The target is a DUF4440 domain-containing protein from Bacteroidota.

Target sequence: MDNKLTENSILEQENKLHSAIKNGNITALDQLLHDDLLFILPSGETITKEMDLNTYRNGALKVDELLPDIEKLNIIDDMAVITLSIKLSGKFNDVPFEASYRYIRVWKKFGDGIKVIGGSGIAIR

Starting nanobody, numbered sequentially along the chain: QLQLVESGGGLVQAGGSMRLSCAASRNFNLNYMGWHRQAPGKQRELVAKIFDEKTDYADSVKGRFTISRDNTKNTVYLQMNSLKVEDTAVYYCAALSPEDPYAYWGQGTQVTVSS

In silico complex, binder last:
């Protein structure tokens, strides 16, 4: 098993995450998110993996466009810290919305894959 | 931490009525709310929604269900009339926070309609 993280491997994981969100792919999201993940939303609310999956699981929120802009990526042993901004558009219960966010996300390599273990976002614009 | 709590479910005879409540644990923008339901072995489906000042309904419940809100109580309601056995399901409320394109879900309340 390759036990080195690279910038390319993290960028690939980010692409998989964004694609899973756009497609509502719960199986892919489940594999990309660590079971003990904690994330702080722009509002200040903390969410768990199960809460995050529920956003997509039943079709209430659908993401139509997700345009990332990678800012900075640091590899730290078996972890990576990334910051990026995202322009996002979609629908909630079929009602359109648009928003922009800036995220920090932490990835960690495990025996069964590279997974998000934590992060936070803020609203911009 | 925002929590949505559904209540008001239970057992009711076909043709009867029931009102479900969804209370937010703090002041919350109720302009983007919905009621979903999930029957055993079925996918969860949207049955009623509020978006801004408008409401809309699934065809299967139009004319029988009414969604409403009371901002002073941070609560959204689902009035269900002329209930059918087919309406038996766990009912969930969902909300979008405008700051967080993230759907908050309640834990659900069971509605059982007996023939």

All structures and outcomes here are computed predictions, untested by experiment.

## Trial 1: Pro98Val

Pro98Val replaces a proline in the binder's CDR3 loop that makes no consistent target contact. All told, the variant is predicted to bind more weakly than the starting design, which remains the current lead. It cannot be placed reliably on the target, so contacts offer no explanation.

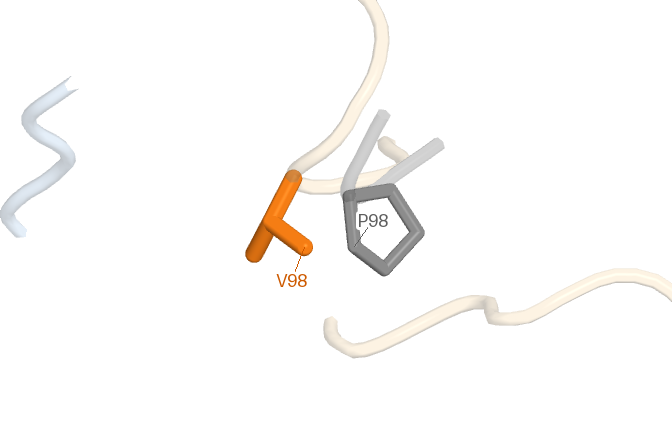
Pro98Val, with the old side chain gray and the new one orange; target residues, blue in close-ups, are too distant to appear here. Throughout, dashed lines are the polar contacts of just the one model drawn; a bond that most other predictions lack is treated as absent in the text.

## Trial 2: Asp100Trp/Ala103Asn

Asp100Trp/Ala103Asn alters two binder residues: Asp100 touches target Leu41 and hydrogen-bonds to Ser43, while Ala103 rests on target Thr55 and forms a backbone hydrogen bond with it. Predicted recognition is far poorer than in the current lead. No dependable binding mode emerges, and either substitution could be responsible.

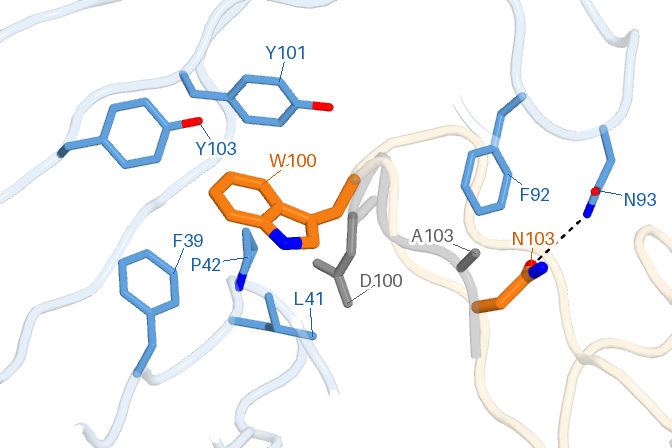
Asp100Trp/Ala103Asn with target residues including Leu41, Pro42, Phe92 and Asn93.

## Trial 3: Tyr32Ile/Pro101Phe

Tyr32Ile/Pro101Phe replaces a CDR1 tyrosine that grazes target Phe92 and Val95, and a CDR3 proline lying against target Leu88, Phe97 and Tyr101. The pair strengthens the modelled interaction, and the variant becomes the current lead.

The isoleucine packs against target Phe92, Val95 and Phe97. The phenylalanine keeps the proline's partners and adds target Ile21, Tyr56, Leu61 and Val63, apparently filling a hydrophobic pocket. This trial alone cannot divide the credit.

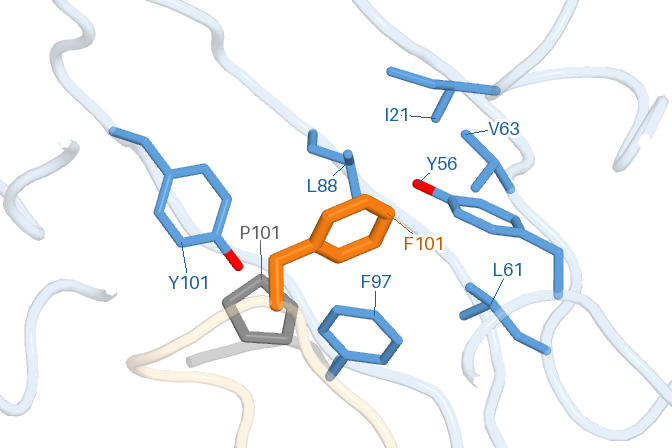
Pro101Phe with target Ile21, Tyr56, Leu61, Val63, Leu88, Phe97 and Tyr101.

## Trial 4: Phe101Lys

Phe101Lys puts lysine in place of the binder ring that sits among target Ile21, Tyr56, Leu88 and their neighbors. The variant is predicted to underperform the current lead by a wide margin. Its placement becomes uncertain, probably because burying a charge among nonpolar side chains is costly.

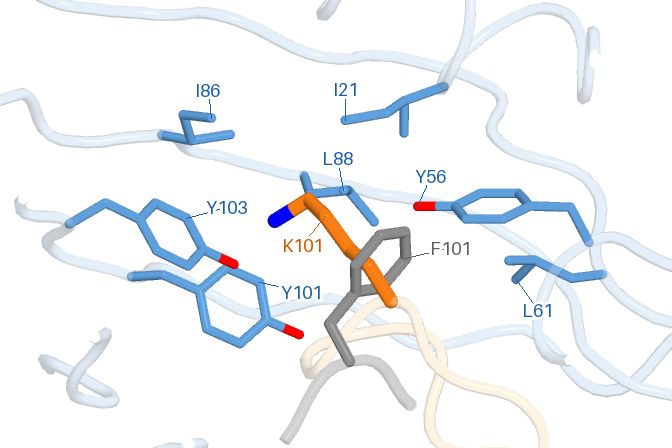
Phe101Lys laid onto the earlier design's pose, with target Ile21, Tyr56, Leu61 and Leu88.

## Trial 5: Ala103Asp

Ala103Asp changes the binder alanine that touches target Thr55 and Phe92, with a backbone hydrogen bond to the former. Overall, the variant is expected to bind much more weakly than the current lead. It finds no convincing pose; a site that suits a methyl group may lack the room and water that a carboxylate needs.

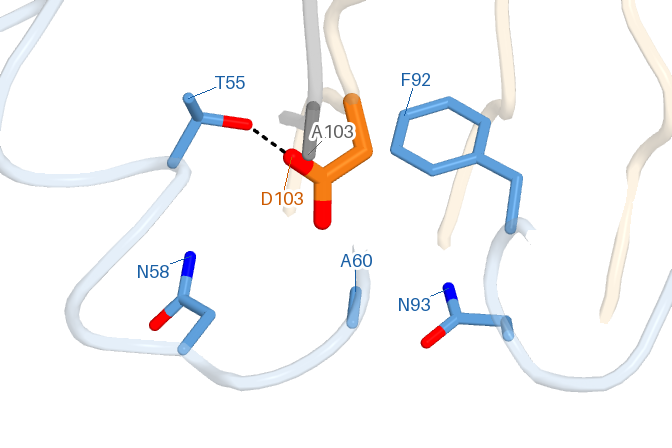
Ala103Asp with target Thr55, Asn58, Ala60, Phe92 and Asn93.

## Trial 6: Gly34Tyr

Gly34Tyr adds a large side chain in CDR1, where glycine only brushes target Asn93. Predicted recognition is about equal to that of the current lead, so glycine stays.

The tyrosine hydrogen-bonds to the backbone of target Phe92 and lies against Phe92, Asn93 and Val95. Among other shifts, binder Ile32 loses target Phe92 and binder Lys49 stops packing against target Asn93, so gains and losses may cancel.

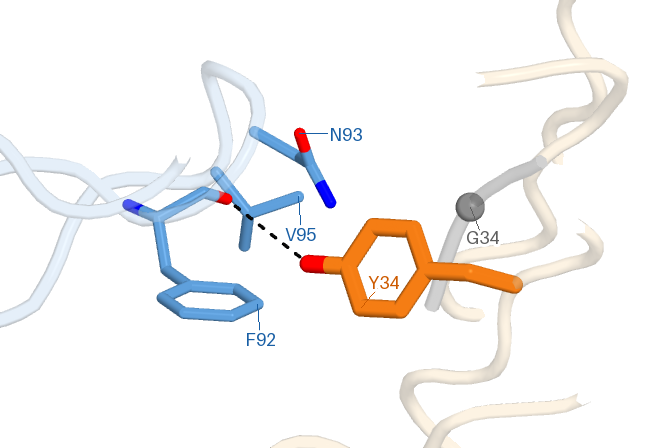
Gly34Tyr with target Phe92, Asn93 and Val95.

## Trial 7: Lys49Arg

Lys49Arg exchanges a CDR2 lysine that touches target Asn93 and Val95 and hydrogen-bonds to the Asn93 backbone. Relative to the current lead, the computed interaction is far weaker.

Arginine keeps the hydrogen bond and the Val95 contact but no longer packs against target Asn93. Other contacts rearrange, with binder Phe51 losing target Val95. The broader guanidinium group may disturb its neighbors, though these shifts hardly explain so large a loss.

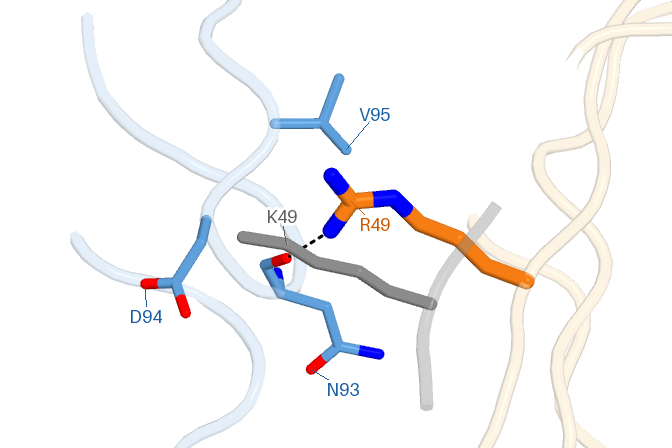
Lys49Arg with target Asn93, Asp94 and Val95.

## Trial 8: Asp100Asn

Asp100Asn neutralizes a binder aspartate that lies against target Leu41, Pro42 and Ser43 and hydrogen-bonds to the serine. The variant is predicted to outperform the current lead and replaces it.

Asparagine preserves the hydrogen bonds and the packing against target Leu41 and Pro42. Removing a negative charge near target Glu45 plausibly relieves repulsion, and an amide is easier to bury.

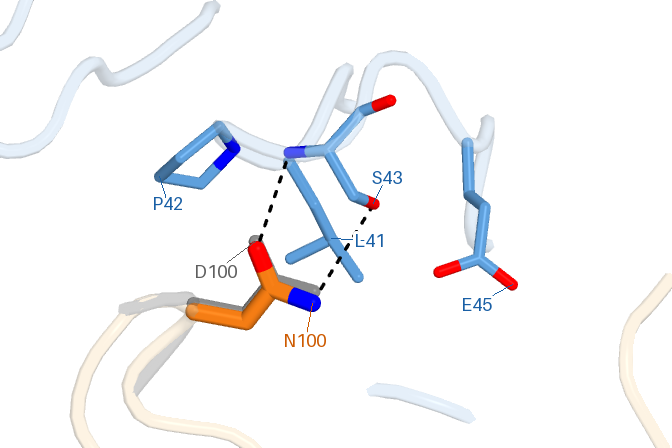
Asp100Asn with target Leu41, Pro42, Ser43 and Glu45.

## Trial 9: Glu99Leu

Glu99Leu replaces a CDR3 glutamate in only glancing contact with target Pro42, Tyr101 and Ala123. All told, predicted binding is far weaker than in the current lead. No reliable pose remains. The sparse contacts do not explain this, although glutamate may support the loop's shape or favor its exposure to water.

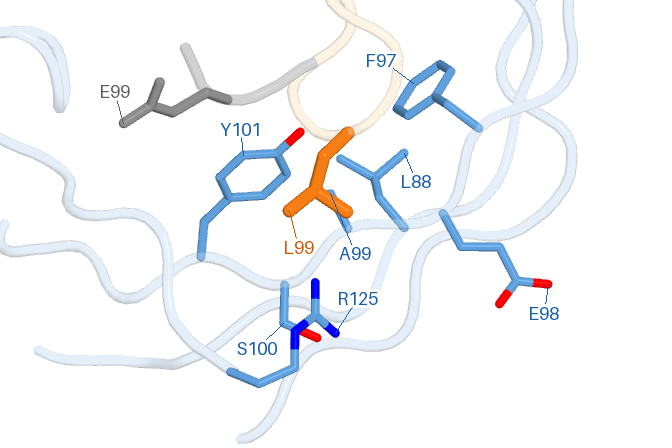
Glu99Leu laid onto the earlier design's pose, with target Phe97, Glu98, Tyr101 and Arg125.

## Trial 10: Ala103Ser

Ala103Ser adds a hydroxyl to the binder alanine resting on target Thr55. Modelled recognition is poorer than in the current lead. Serine keeps the backbone hydrogen bond to Thr55 but packs against target Phe92 instead, while binder Leu96 loses target Ala60 and Asn93. Together with the aspartate result, this suggests a preference for a small nonpolar side chain.

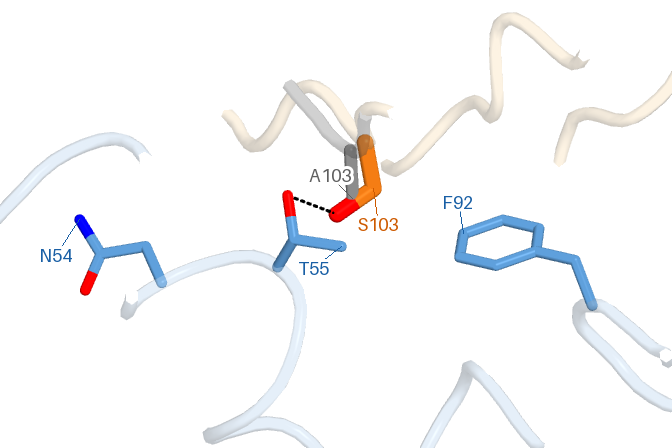
Ala103Ser with target Asn54, Thr55 and Phe92.

## Trial 11: Tyr102Val

Tyr102Val removes a CDR3 tyrosine that nestles against target Leu41, Ile47 and Met51 and hydrogen-bonds to the Met51 backbone. Relative to the current lead, the predicted interaction is much weaker. The binder has no well-defined placement, probably because valine can neither span this patch nor supply the hydroxyl.

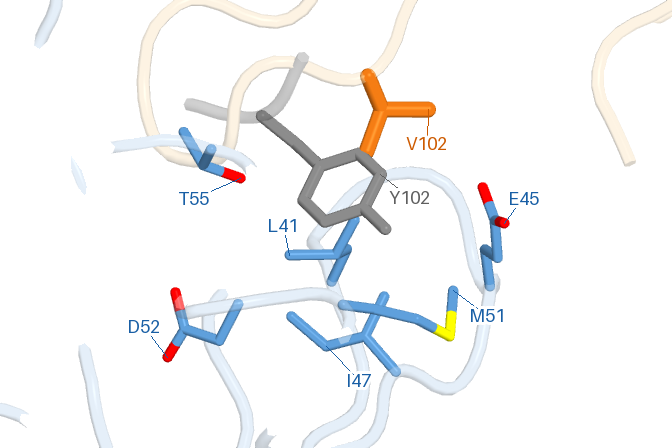
Tyr102Val with target Leu41, Ile47, Met51 and Thr55.

## Trial 12: Leu96Phe

Leu96Phe enlarges a CDR3 residue touching target Ala60, Phe92 and Asn93. In the prediction, the variant outperforms the current lead and takes its place.

The new ring meets target Leu61, Phe92 and Phe97, and binder Ala94 and Ala103 also gain contact with Phe92. An aromatic side chain seems to fit this hydrophobic cluster more fully than leucine does.

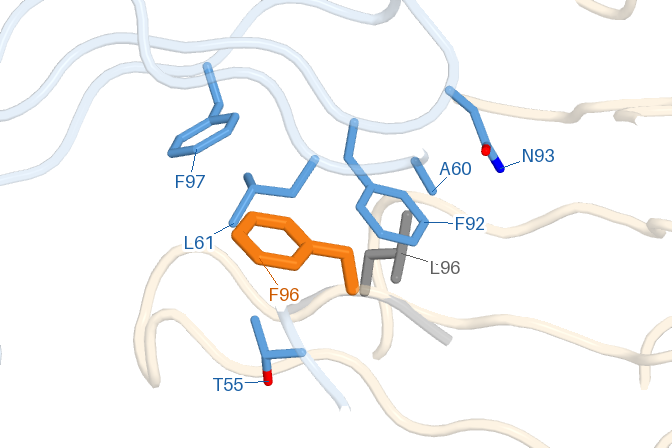
Leu96Phe with target Ala60, Leu61, Phe92, Asn93 and Phe97.

## Trial 13: Phe101Pro

Phe101Pro restores the binder's original proline where phenylalanine fills the pocket around target Ile21, Tyr56 and Leu88. Overall, the variant is predicted to bind more weakly than the current lead. Proline reaches only target Tyr101. Since binder Ile32 is unchanged, this isolates a contribution from the phenylalanine, most likely its burial.

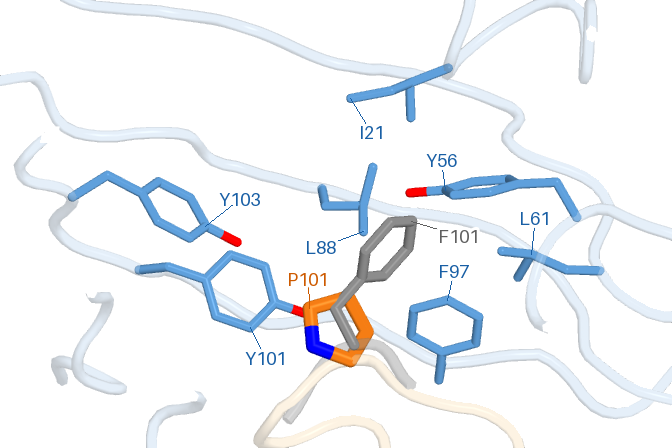
Phe101Pro with target Ile21, Tyr56, Leu88 and Tyr101.

## Trial 14: Glu99Leu

Glu99Leu is now made alongside binder Phe96, with the glutamate still skimming target Pro42, Tyr101 and Ala123. Computed recognition is far poorer than in the current lead. Again no trustworthy pose results, which suggests a role for glutamate that its direct contacts do not reveal.

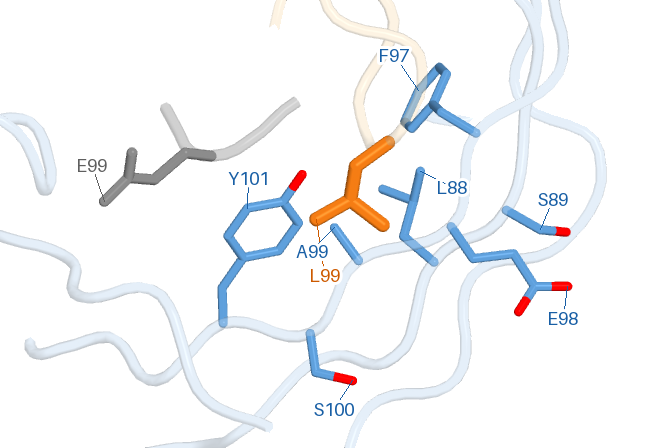
Glu99Leu laid onto the earlier design's pose, with target Leu88, Phe97, Glu98 and Tyr101.

## Trial 15: Pro98Val

Pro98Val replaces a binder proline that now lies against target Phe97 and has a backbone hydrogen bond with target Tyr101. The substitution makes the predicted interaction stronger and joins the current lead.

Valine keeps both contacts. Elsewhere, binder Gln1 reaches target Met51, binder Phe28 meets target Ser43, and binder Asn100 gains a hydrogen bond to target Glu45. The contrast with trial 1 suggests that the loop benefits from losing proline's constraint only once other substitutions anchor it.

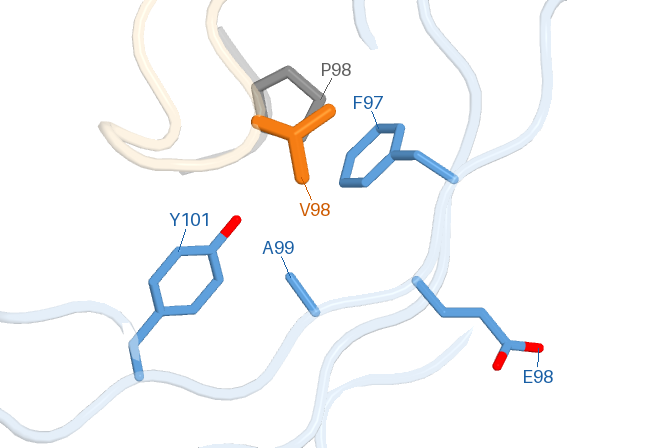
Pro98Val with target Phe97, Glu98, Ala99 and Tyr101.

## Trial 16: Tyr104His

Tyr104His changes a CDR3 tyrosine that both packs against and hydrogen-bonds to target Glu45. The variant is expected to underperform the current lead. Histidine scarcely reaches the glutamate, and binder Asn100 also loses its bond to it. The shorter side chain probably cannot sustain this polar network.

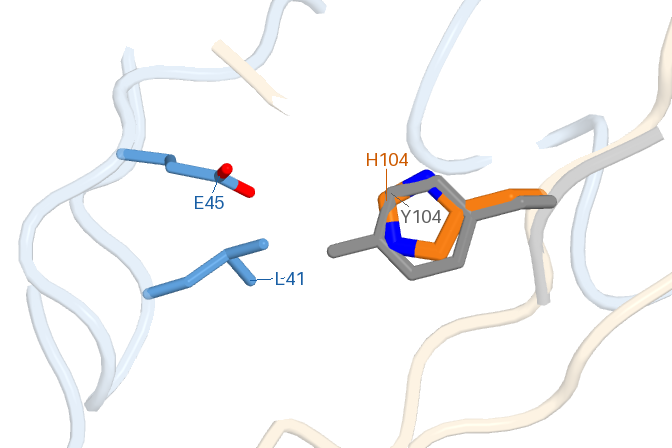
Tyr104His with target Leu41 and Glu45.

## Trial 17: Phe101Pro

Phe101Pro, this time with binder Val98 present, removes the ring from the same target pocket around Ile21, Tyr56 and Leu88. All told, modelled binding is weaker than in the current lead. Proline again touches only target Tyr101, and binder Asn100 loses its bond to target Glu45. The vacated pocket is the likely cause.

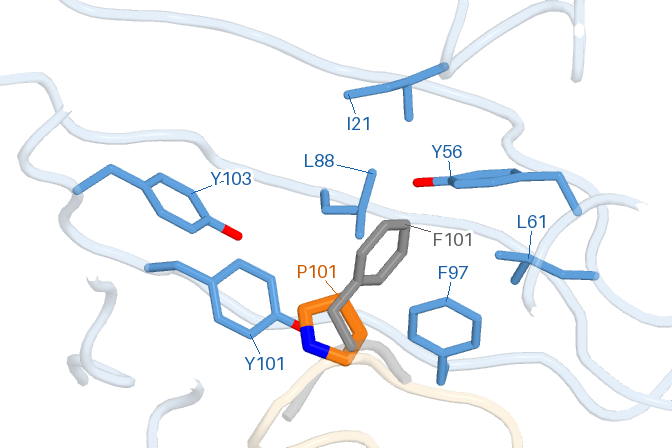
Phe101Pro with target Ile21, Tyr56, Leu61, Phe97 and Tyr101.

## Trial 18: Asn100Trp

Asn100Trp replaces the binder amide that touches target Leu41 and Pro42 and hydrogen-bonds to Ser43 and Glu45. Predicted recognition is poorer than in the current lead. Tryptophan lies against target Pro42 and Ser43 without those hydrogen bonds, and binder Phe101 loses target Val63. Bulk seems a poor exchange for well-placed polar groups here.

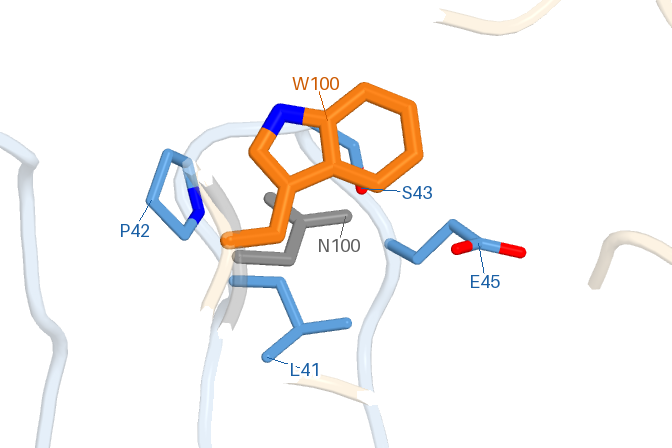
Asn100Trp with target Leu41, Pro42, Ser43 and Glu45.

## What the target wants

The best design carries Tyr32Ile/Leu96Phe/Pro98Val/Asp100Asn/Pro101Phe and is predicted to bind far better than the starting nanobody, with a confidently modelled interface.

Final sequence: QLQLVESGGGLVQAGGSMRLSCAASRNFNLNIMGWHRQAPGKQRELVAKIFDEKTDYADSVKGRFTISRDNTKNTVYLQMNSLKVEDTAVYYCAAFSVENFYAYWGQGTQVTVSS

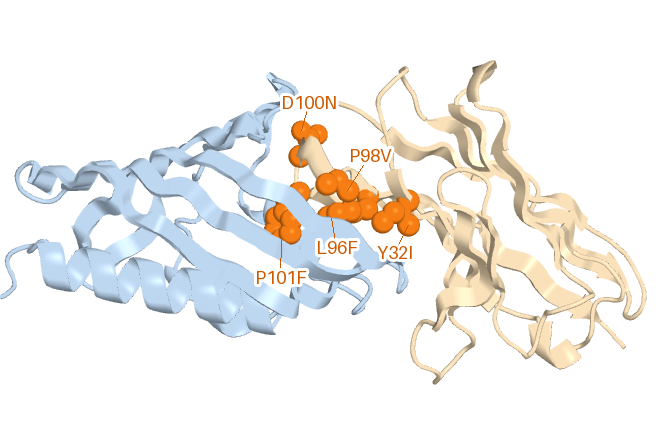
The final complex, with the target pale blue, the binder pale orange and side chains that differ from the start as orange spheres.

The predictions favor an interface carried by aromatic residues in CDR3. Binder Phe101 fills the target's hydrophobic pocket, Phe96 joins the cluster around target Phe92 and Phe97, and binder Tyr102 covers target Leu41, Ile47 and Met51. Binder Ile32 adds nonpolar packing, although its own contribution is never isolated.

Around target Ser43 and Glu45, the predictions favor neutral hydrogen-bonding partners, binder Asn100 and Tyr104. Elsewhere on the binder they favor a small nonpolar alanine at 103, lysine over arginine at 49, and glutamate over leucine at 99. Valine at 98 helps only in the already improved design, and tyrosine at 34 brings no net gain.

The changes to avoid, by these predictions, are lysine or proline at binder position 101, polar groups at 103, a bulky ring at 100, and shorter replacements for the tyrosines at 102 and 104.